Designing a nanobody against a Bacillus thioredoxin domain

The target is a thioredoxin domain-containing protein from the Bacillus cereus group, with this sequence: MKVMKFYQTPCTPCNMLVDTMSRLGVTADEEYNVKEEKGMEMAGEFGVVKTPVLILLDDTGAEVQRYQGVGQSKVTEIFTKRGLL

The starting binder is a nanobody (VHH), with this sequence: QVQLVESGGGLVQAGGSLRLSCAASGRNVTIYSMGWFRQAPGKERDIVAAIRLRRGSTYYADSVKGRFTISRDNAKNTVYLQMNSLKPEDTAVYYCNAVYRYPGSRDLYESWGQGTQVTVSS

A model of the two together, with the target as the first chain:
């Protein structure tokens, strides 16, 4: 499994997600700045229009879960499924 | 801008099936993904299913996994939602959504259809 993080700069809720992940001691496997060409393309394919978003993928690349937000409960759930918590 | 036209809604008894379709049209855009959302009275609009048009990979909400299938027409920007084993809680207005980009833009855009009513009677 892997976790993708979609973000942009500047973005106050994106900074809040960074703080939450730092407190939990986790990092995403892939990070995409949606204001950069590559990140925008990935965001478009995954239907990510607002940031931040976490997307959990299985080993085949199929999407298992996503969360748009900064709440510690859902962030913990996603990274627990990823096996980092 | 992308225009979306849904069809296929209606009234069906629990356990029945419906097939929704959504045709996308627009010039000078790249459509990355299309999907279906639904909104029941008094509730927020929630994602149901989505498909990535380049890869063909899909997403389903937990509440519809195993019952609904999203697919696309290979020759057109048209997506379908096959809805089987329908339940009264599936009753909602179903909206088609597309996420797209104009060439050279640093922004993504989305378009919504006008919605099609699905009513599942017990």
């Amino acid at each position: 499994m892997k976790v993708m993080k979609f973000y942009q700069t500047p973005c106050t809720p994106c900074n809040m997600l960074v703080d939450t992940m730092s407190r939990l001691g986790v990092t995403a496997d892939e990070e995409y700045n949606v204001k950069e060409e590559k990140g925008m393309e990935m965001a478009g394919e995954f239907g990510v229009v607002k940031t931040p978003v976490l997307i959990l993928l299985d080993d085949t690349g199929a999407e298992v879960q996503r969360y748009q937000g900064v709440g510690q409960s859902k962030v913990t759930e996603i990274f627990t499924k990823r096996g980092l918590l | 801008q992308v225009q979306l036209v849904e069809s296929g809604g209606g009234l069906v008894q629990a356990g029945g099936s419906l097939r929704l379709s959504c045709a996308a049209s627009g010039r000078n855009v790249t459509i990355y993904s299309m999907g279906w959302f639904r909104q029941a009275p008094g509730k927020e609009r929630d994602i149901v299913a989505a498909i990535r048009l380049r890869r063909g990979s899909t997403y389903y909400a937990d509440s519809v996994k195993g019952r609904f299938t999203i697919s696309r027409d290979n020759a057109k920007n048209t997506v379908y939602l096959q809805m089987n084993s329908l339940k009264p809680e599936d009753t909602a207005v179903y909206y088609c959504n597309a996420v797209y980009r104009y060439p050279g833009s640093r922004d993504l855009y989305e378009s919504w259809g006008q919605g099609t009513q699905v009513t599942v009677s017990s």

The site centres on a target helix bearing E37 and M40 through F46, flanked by loops containing K35, G47, V49 and E63 and a strand carrying R66. The binder approaches with its three CDR loops, numbered sequentially along the chain rather than by an antibody scheme. All structures and binding outcomes here are computer predictions, not measurements. Each variant is built from, and compared with, the best design so far, called the incumbent.

Problem: Would you expect R101Y with S105L, both in CDR3, to help the binder engage the target?

Solution: No, the pair is predicted to hinder engagement. In the incumbent, R101 forms a salt bridge with target E37 and leans on target M40, which S105 only grazes. The variant has no reliable placement, so its contacts are unknown and neither swap can be singled out. The starting design stays.

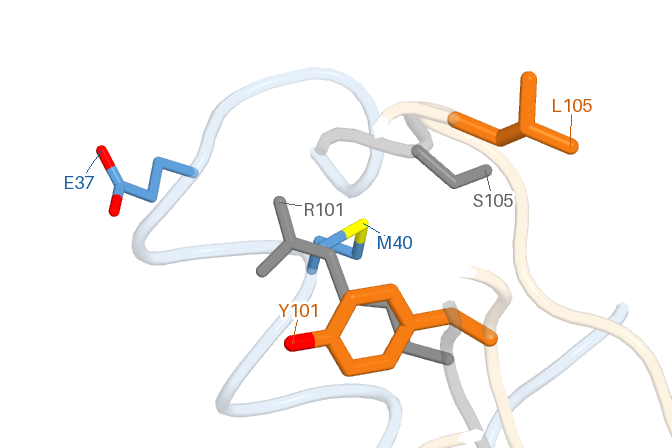
R101Y and S105L near target E37 and M40, with old side chains in gray, new ones in orange and target residues in blue. In every panel, a dashed line is a polar contact in that particular model; the text counts only contacts that most of the models share.

Problem: Is it true that Y59F, at the edge of CDR2, would leave binding unaffected?

Solution: Yes, predicted binding is essentially unaffected. Y59 rests against target E63, and phenylalanine does the same. The ring survives the swap, so the hydroxyl appears to add little here. A tie does not displace the incumbent.

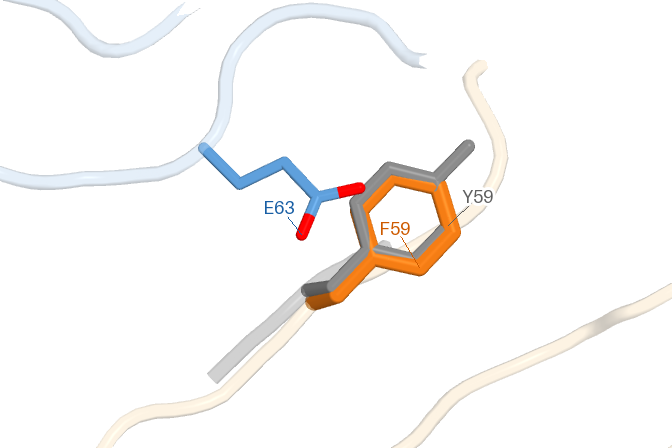
Y59F beside target E63.

Problem: Can you tell what Y59K together with E110L, in CDR3, does to affinity?

Solution: The pair lowers predicted affinity. Y59 lies against target E63 and E110 against target V49, so a lysine for the acid and a leucine for the valine look like natural partners. Yet the variant cannot be positioned with confidence, and either swap could be responsible. Both are discarded.

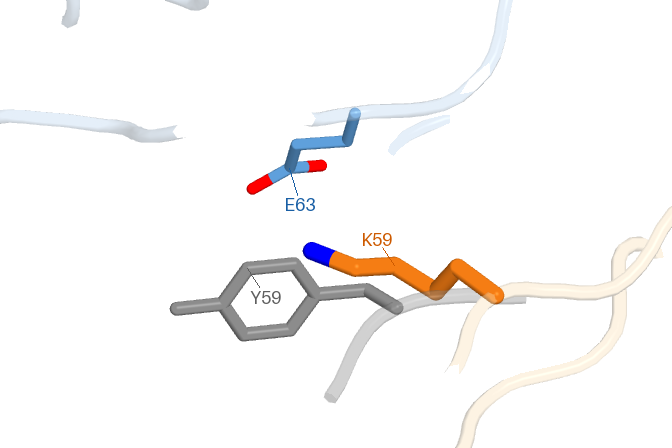
Y59K beside target E63.

Problem: Does a variant with S105R and R106P in CDR3 retain, exceed or fall short of the incumbent's binding?

Solution: It is predicted to retain it. Position 105 only brushes target M40 as either serine or arginine. R106 hydrogen-bonds to the backbone of target K35, whereas proline loses that bond and just reaches M40. The bond therefore seems dispensable, though the incumbent stays.

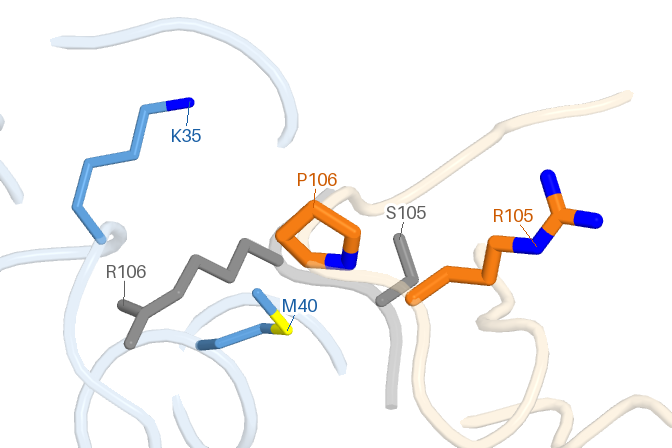
R106P and S105R near target K35 and M40.

Problem: Does S33R, in CDR1, compromise binding relative to the incumbent?

Solution: No, it is a predicted improvement. S33 hydrogen-bonds to the backbone of target G44, while the longer arginine lies across target F46 and G47. Binder R52 also gains a hydrogen bond to the backbone of target E45. The new arginine sits near the like charge of target R66, but the added contact plausibly outweighs any repulsion. S33R is carried forward.

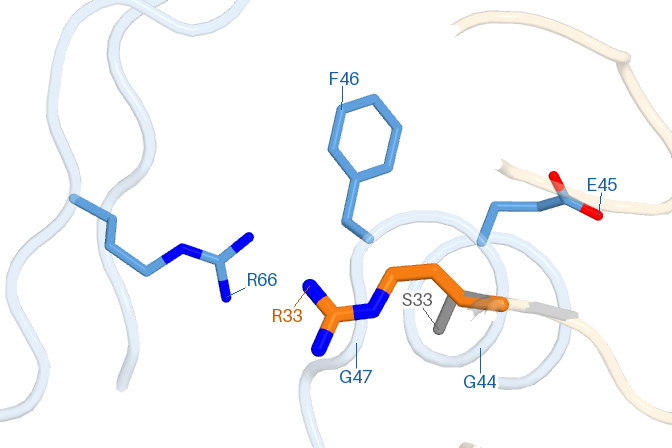
S33R with target G44, E45, F46, G47 and R66.

Problem: How should a variant with R101G and R106I in CDR3 be ranked against the incumbent?

Solution: Above it in predicted binding. Glycine gives up R101's salt bridge to target E37 and makes no lasting contact. Isoleucine replaces R106's hydrogen bond with nonpolar contact against target K35 and M40, and binder Y32 trades target E45 for M40. Covering the greasy methionine may be worth more than the lost polar bonds, although the credit cannot be divided between the swaps. Both join the incumbent.

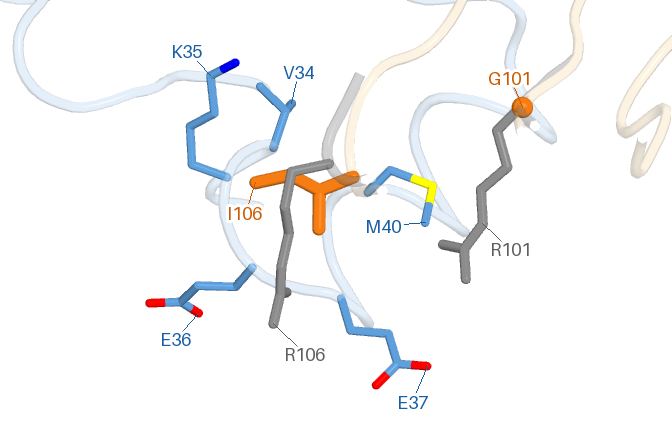
R106I and R101G near target K35, E37 and M40.

Problem: Would you expect L108P, in CDR3, to help the binder engage the target?

Solution: No, it is predicted to hinder engagement severely. L108 nestles against target M40, A43 and G44, where the small alanine and glycine leave room on the helix for a leucine. With proline, no dependable binding arrangement emerges. Proline has less reach and constrains the backbone, so it may both uncover this patch and distort the loop. L108 stays.

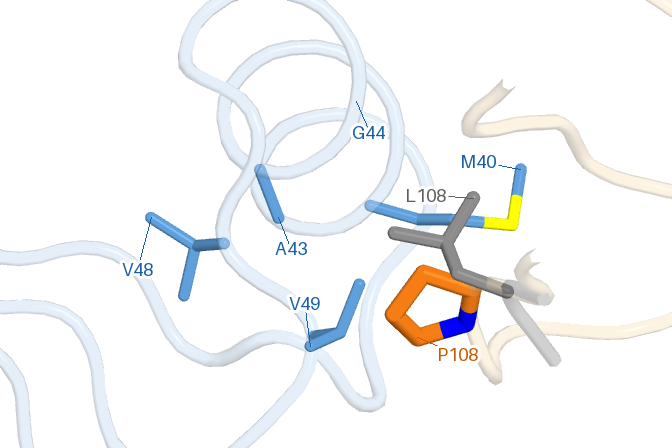
L108P with target M40, A43 and G44.

Problem: Is it true that Y32F with R33S, both in CDR1, would leave binding unaffected?

Solution: No, predicted binding drops. Phenylalanine keeps the tyrosine's contacts with target M40, E41 and G44 and adds E45. Serine gives up R33's contact with target G47 and its closeness to R66, returning to the G44 backbone bond and touching E45. Undoing an earlier gain is a plausible cost, but this pair alone cannot apportion the loss. Neither swap is kept.

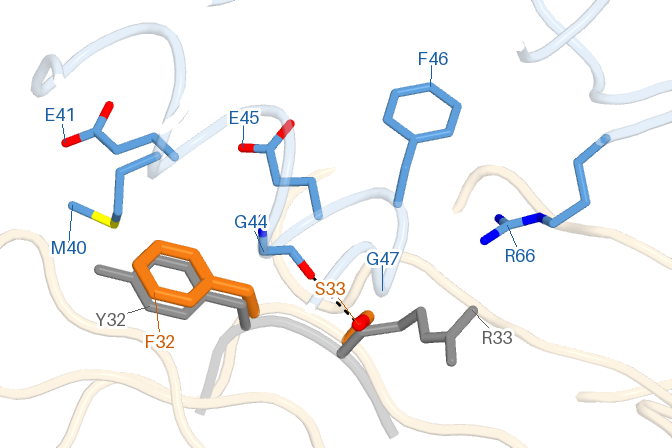
Y32F and R33S with target M40, E41, G44, E45, G47 and R66.

Problem: Can you tell what Y32F alone does to affinity?

Solution: It lowers predicted affinity, even with R33 in place. The ring again meets target M40, E41, G44 and E45, so the contacts do not explain the drop. The tyrosine hydroxyl may suit the acidic surroundings, although no specific hydrogen bond is evident. Y32 stays, and its hydroxyl seems to matter in a way that Y59's does not.

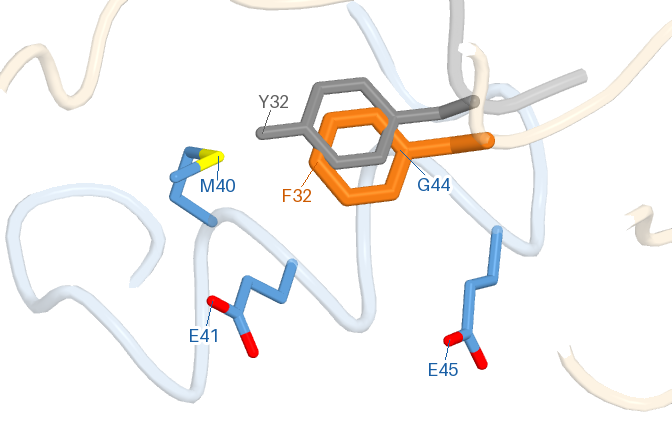
Y32F with target M40, E41, G44 and E45.

Problem: Does the R54H variant, altered in CDR2, retain, exceed or fall short of the incumbent's binding?

Solution: It retains it in the prediction. R54's salt bridge with target E41 disappears, and the histidine settles against target E45, hydrogen-bonding through both side chain and backbone. Binder R55 exchanges its salt bridge to E45 for a backbone hydrogen bond, and R52 gains a salt bridge with target E63. The gains seem to balance the losses, and the incumbent is unchanged.

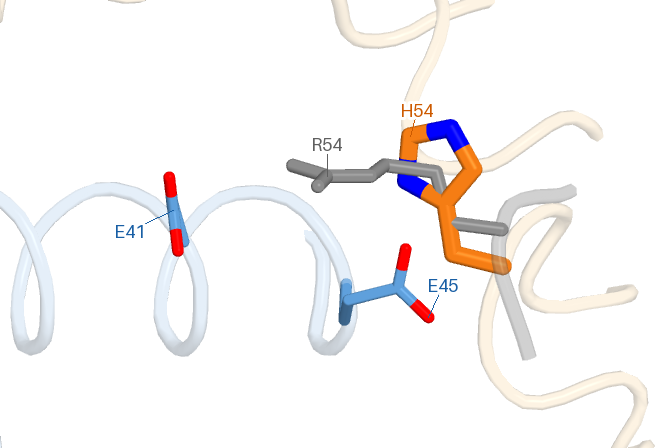
R54H with target E41 and E45.

Problem: Does Y32I compromise binding relative to the incumbent?

Solution: Yes, predicted binding suffers greatly. Tyrosine spans target M40, E41 and G44, but with isoleucine the binder finds no convincing position. A flat ring can lie close to a helix at a glycine, and a short, branched side chain probably cannot. Hydrophobicity alone appears insufficient, and Y32 remains.

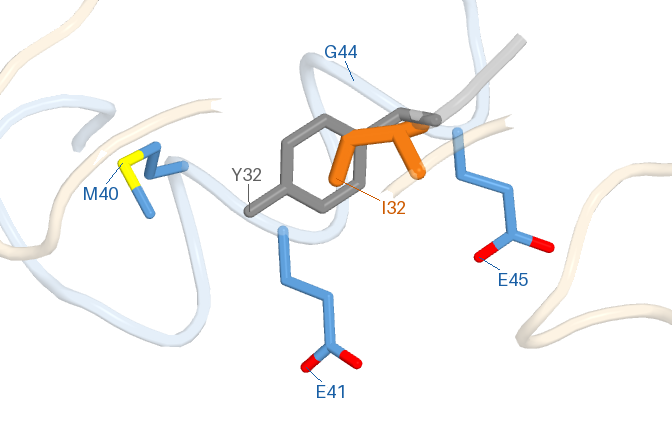
Y32I with target M40, E41, G44 and E45.

Problem: How should the R52Y variant, altered in CDR2, be ranked against the incumbent?

Solution: Far below it in predicted binding. R52 hydrogen-bonds to the backbone of target E45 and lies against E45 and F46. Tyrosine keeps F46 and bonds to target E63 and R66, while binder R55 reaches target F46 and the G61 backbone. However, binder Y32 loses target M40 and E41. The bulky ring may shift the binder off the helix, at a cost the new bonds cannot repay. The swap is dropped.

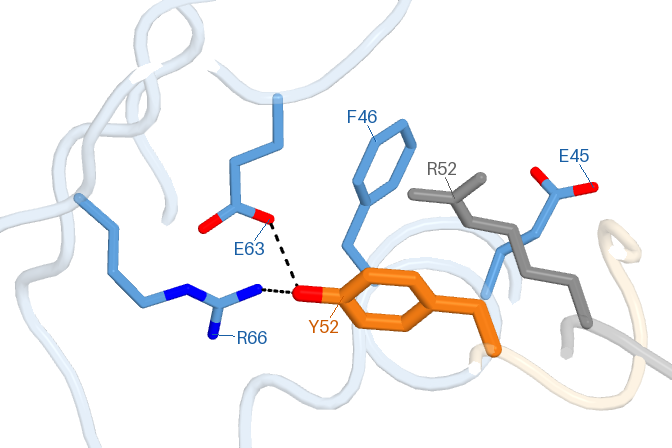
R52Y with target E45, F46, E63 and R66.

Problem: Would you expect V99I with I106L, both in CDR3, to help the binder engage the target?

Solution: No, predicted engagement is about the same. Position 99 moves from target G47 and V49 to G44, and L106 keeps target K35 and M40 while adding E37. In CDR2, the R54 and R55 backbones bond to target E45 as R55's salt bridge is lost. Both swaps preserve aliphatic character, which may be all these positions need. The incumbent stands.

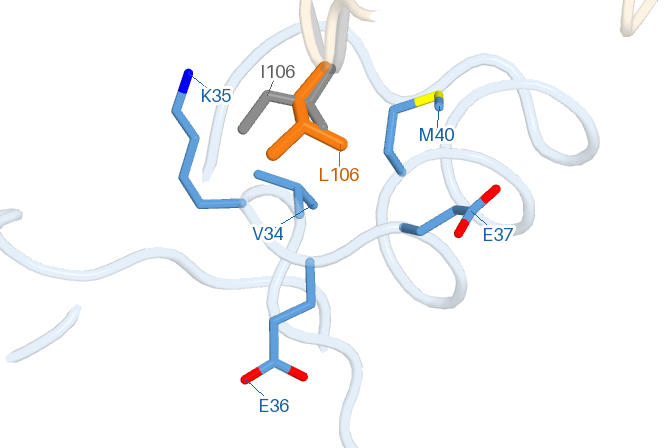
I106L with target K35, E37 and M40.

Problem: Is it true that Y32S would leave binding unaffected?

Solution: No, predicted binding drops sharply, and the complex can no longer be modelled with confidence. Serine offers a hydroxyl but no ring to cover target M40, E41 and G44. Taken with phenylalanine and isoleucine, this suggests that the ring matters most and the hydroxyl helps when the ring carries it. Y32 is kept.

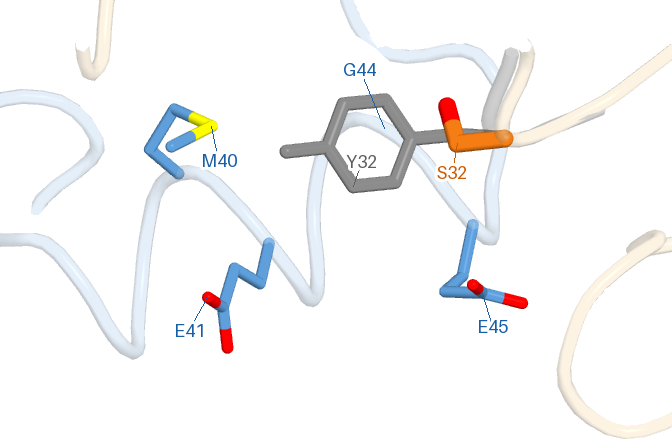
Y32S laid onto the incumbent's pose, with target M40, E41, G44 and E45.

Problem: Can you tell what R52K together with R54H does to affinity?

Solution: The pair lowers predicted affinity. Lysine still lies against target E45 and F46 but lacks R52's hydrogen bond to the E45 backbone. Histidine loses R54's salt bridge with target E41 and this time only skims E45. Since R54H alone is neutral, suspicion falls on the lysine or the combination; lysine may take up room without bonding in return. Neither swap is adopted.

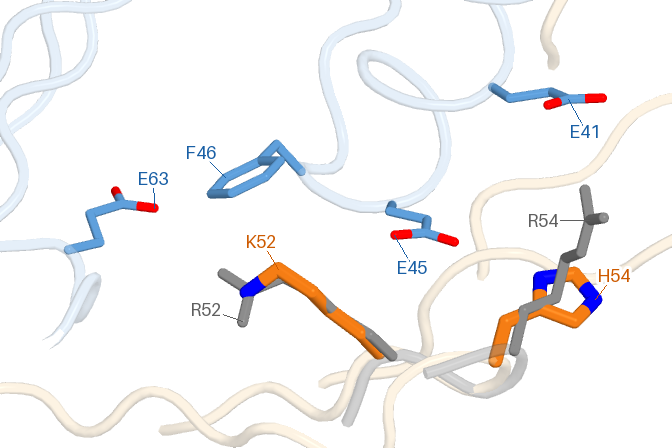
R52K and R54H with target E41, E45 and F46.

Problem: Does the E110Y variant retain, exceed or fall short of the incumbent's binding?

Solution: It is predicted to fall far short. E110 rests against target V49, and with tyrosine there the binder has no trustworthy placement. The ring may be too large, or the acid may matter to CDR3 itself, but this one contact does not explain so large a loss. E110 stays.

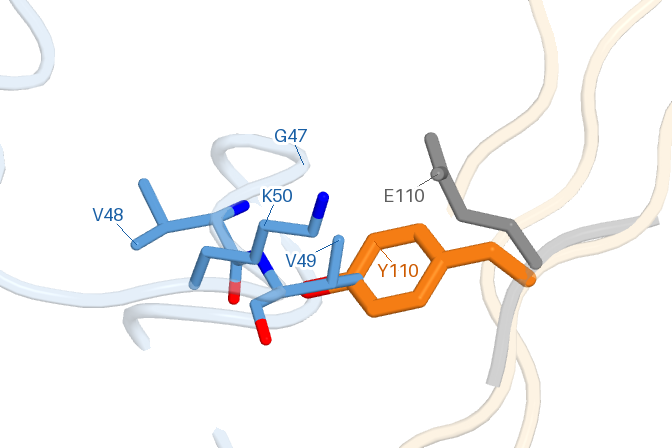
E110Y laid onto the incumbent's pose, with target G47, V48, V49 and K50.

Problem: Does R52Y combined with E110M compromise binding relative to the incumbent?

Solution: Yes, heavily, according to the prediction. The incumbent holds target E45 and F46 through R52 and target V49 through E110, while the variant's position is too uncertain to assign contacts. R52Y is already very damaging alone, so this says little about methionine except that it provides no rescue. Both swaps are set aside.

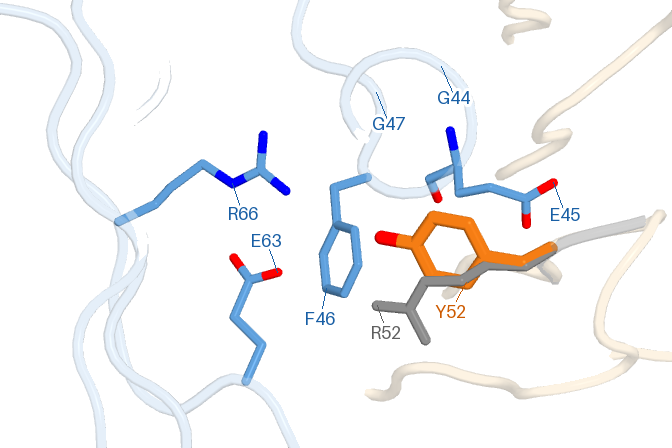
R52Y laid onto the incumbent's pose, with target E45, F46, E63 and R66.

Problem: How should the R52G variant be ranked against the incumbent?

Solution: Above it in predicted binding. Glycine surrenders R52's hold on target E45 and F46, only grazing E45, but its neighbours compensate. Binder R33 now hydrogen-bonds to the E45 backbone, the R54 backbone bonds to E45, and R55 meets target M42. R55's salt bridge and V99's contacts with target G47 and V49 are lost. Arginine, lysine and tyrosine are all large, so removing the side chain may let CDR2 settle closer around E45. R52G is carried forward.

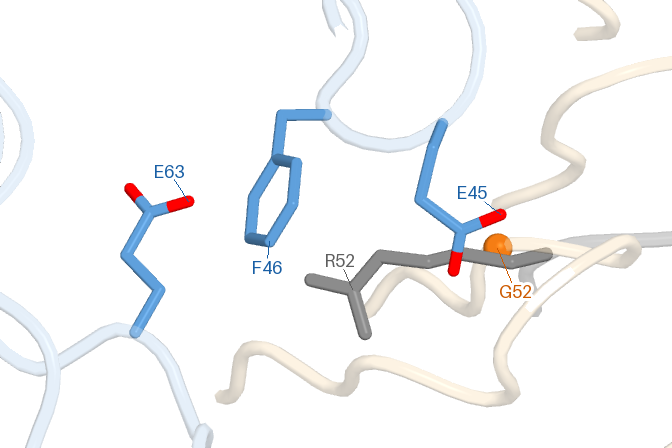
R52G with target E45, F46 and E63.

The best design overall carries S33R, R52G, R101G and R106I. Its predicted binding is far better than that of the start, and its modelled interface is moderately confident. Its sequence is: QVQLVESGGGLVQAGGSLRLSCAASGRNVTIYRMGWFRQAPGKERDIVAAIGLRRGSTYYADSVKGRFTISRDNAKNTVYLQMNSLKPEDTAVYYCNAVYGYPGSIDLYESWGQGTQVTVSS

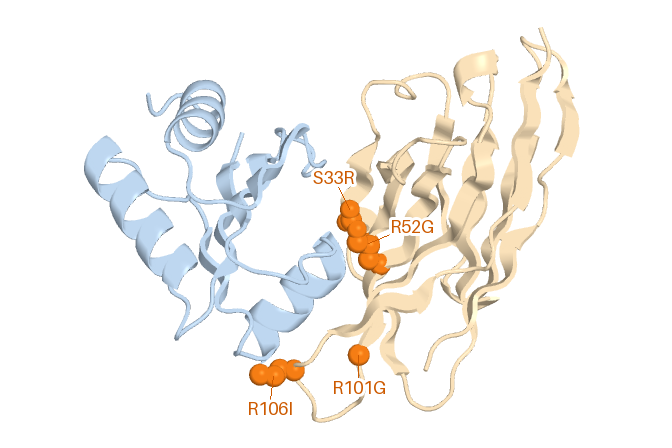
The final complex, with the target in pale blue, the binder in pale orange and the side chains that differ from the start as orange spheres.

The predictions favor a binder that covers the target helix closely. That means tyrosine at binder position 32 over target M40, E41 and G44, leucine at 108 over M40, A43 and G44, and an aliphatic side chain at 106 against K35 and M40, here paired with glycine at 101. At the end of the helix, they favor arginine at binder position 33 across target E45 to G47, despite nearby R66.

Glycine is preferred at binder position 52, in a design where the backbone from R54 to S57 hydrogen-bonds to target E45 and the T58 backbone pairs with that of target E63. Tyrosine or phenylalanine serves at binder position 59, and glutamate is the safest choice at 110, beside target V49. The swaps to avoid are those that remove the ring or hydroxyl at 32, or put proline at 108 or tyrosine at 52 or 110. Although the site is acidic, none of the starting salt bridges survives, so the predictions appear to reward close fit and backbone hydrogen bonds more than charge pairing.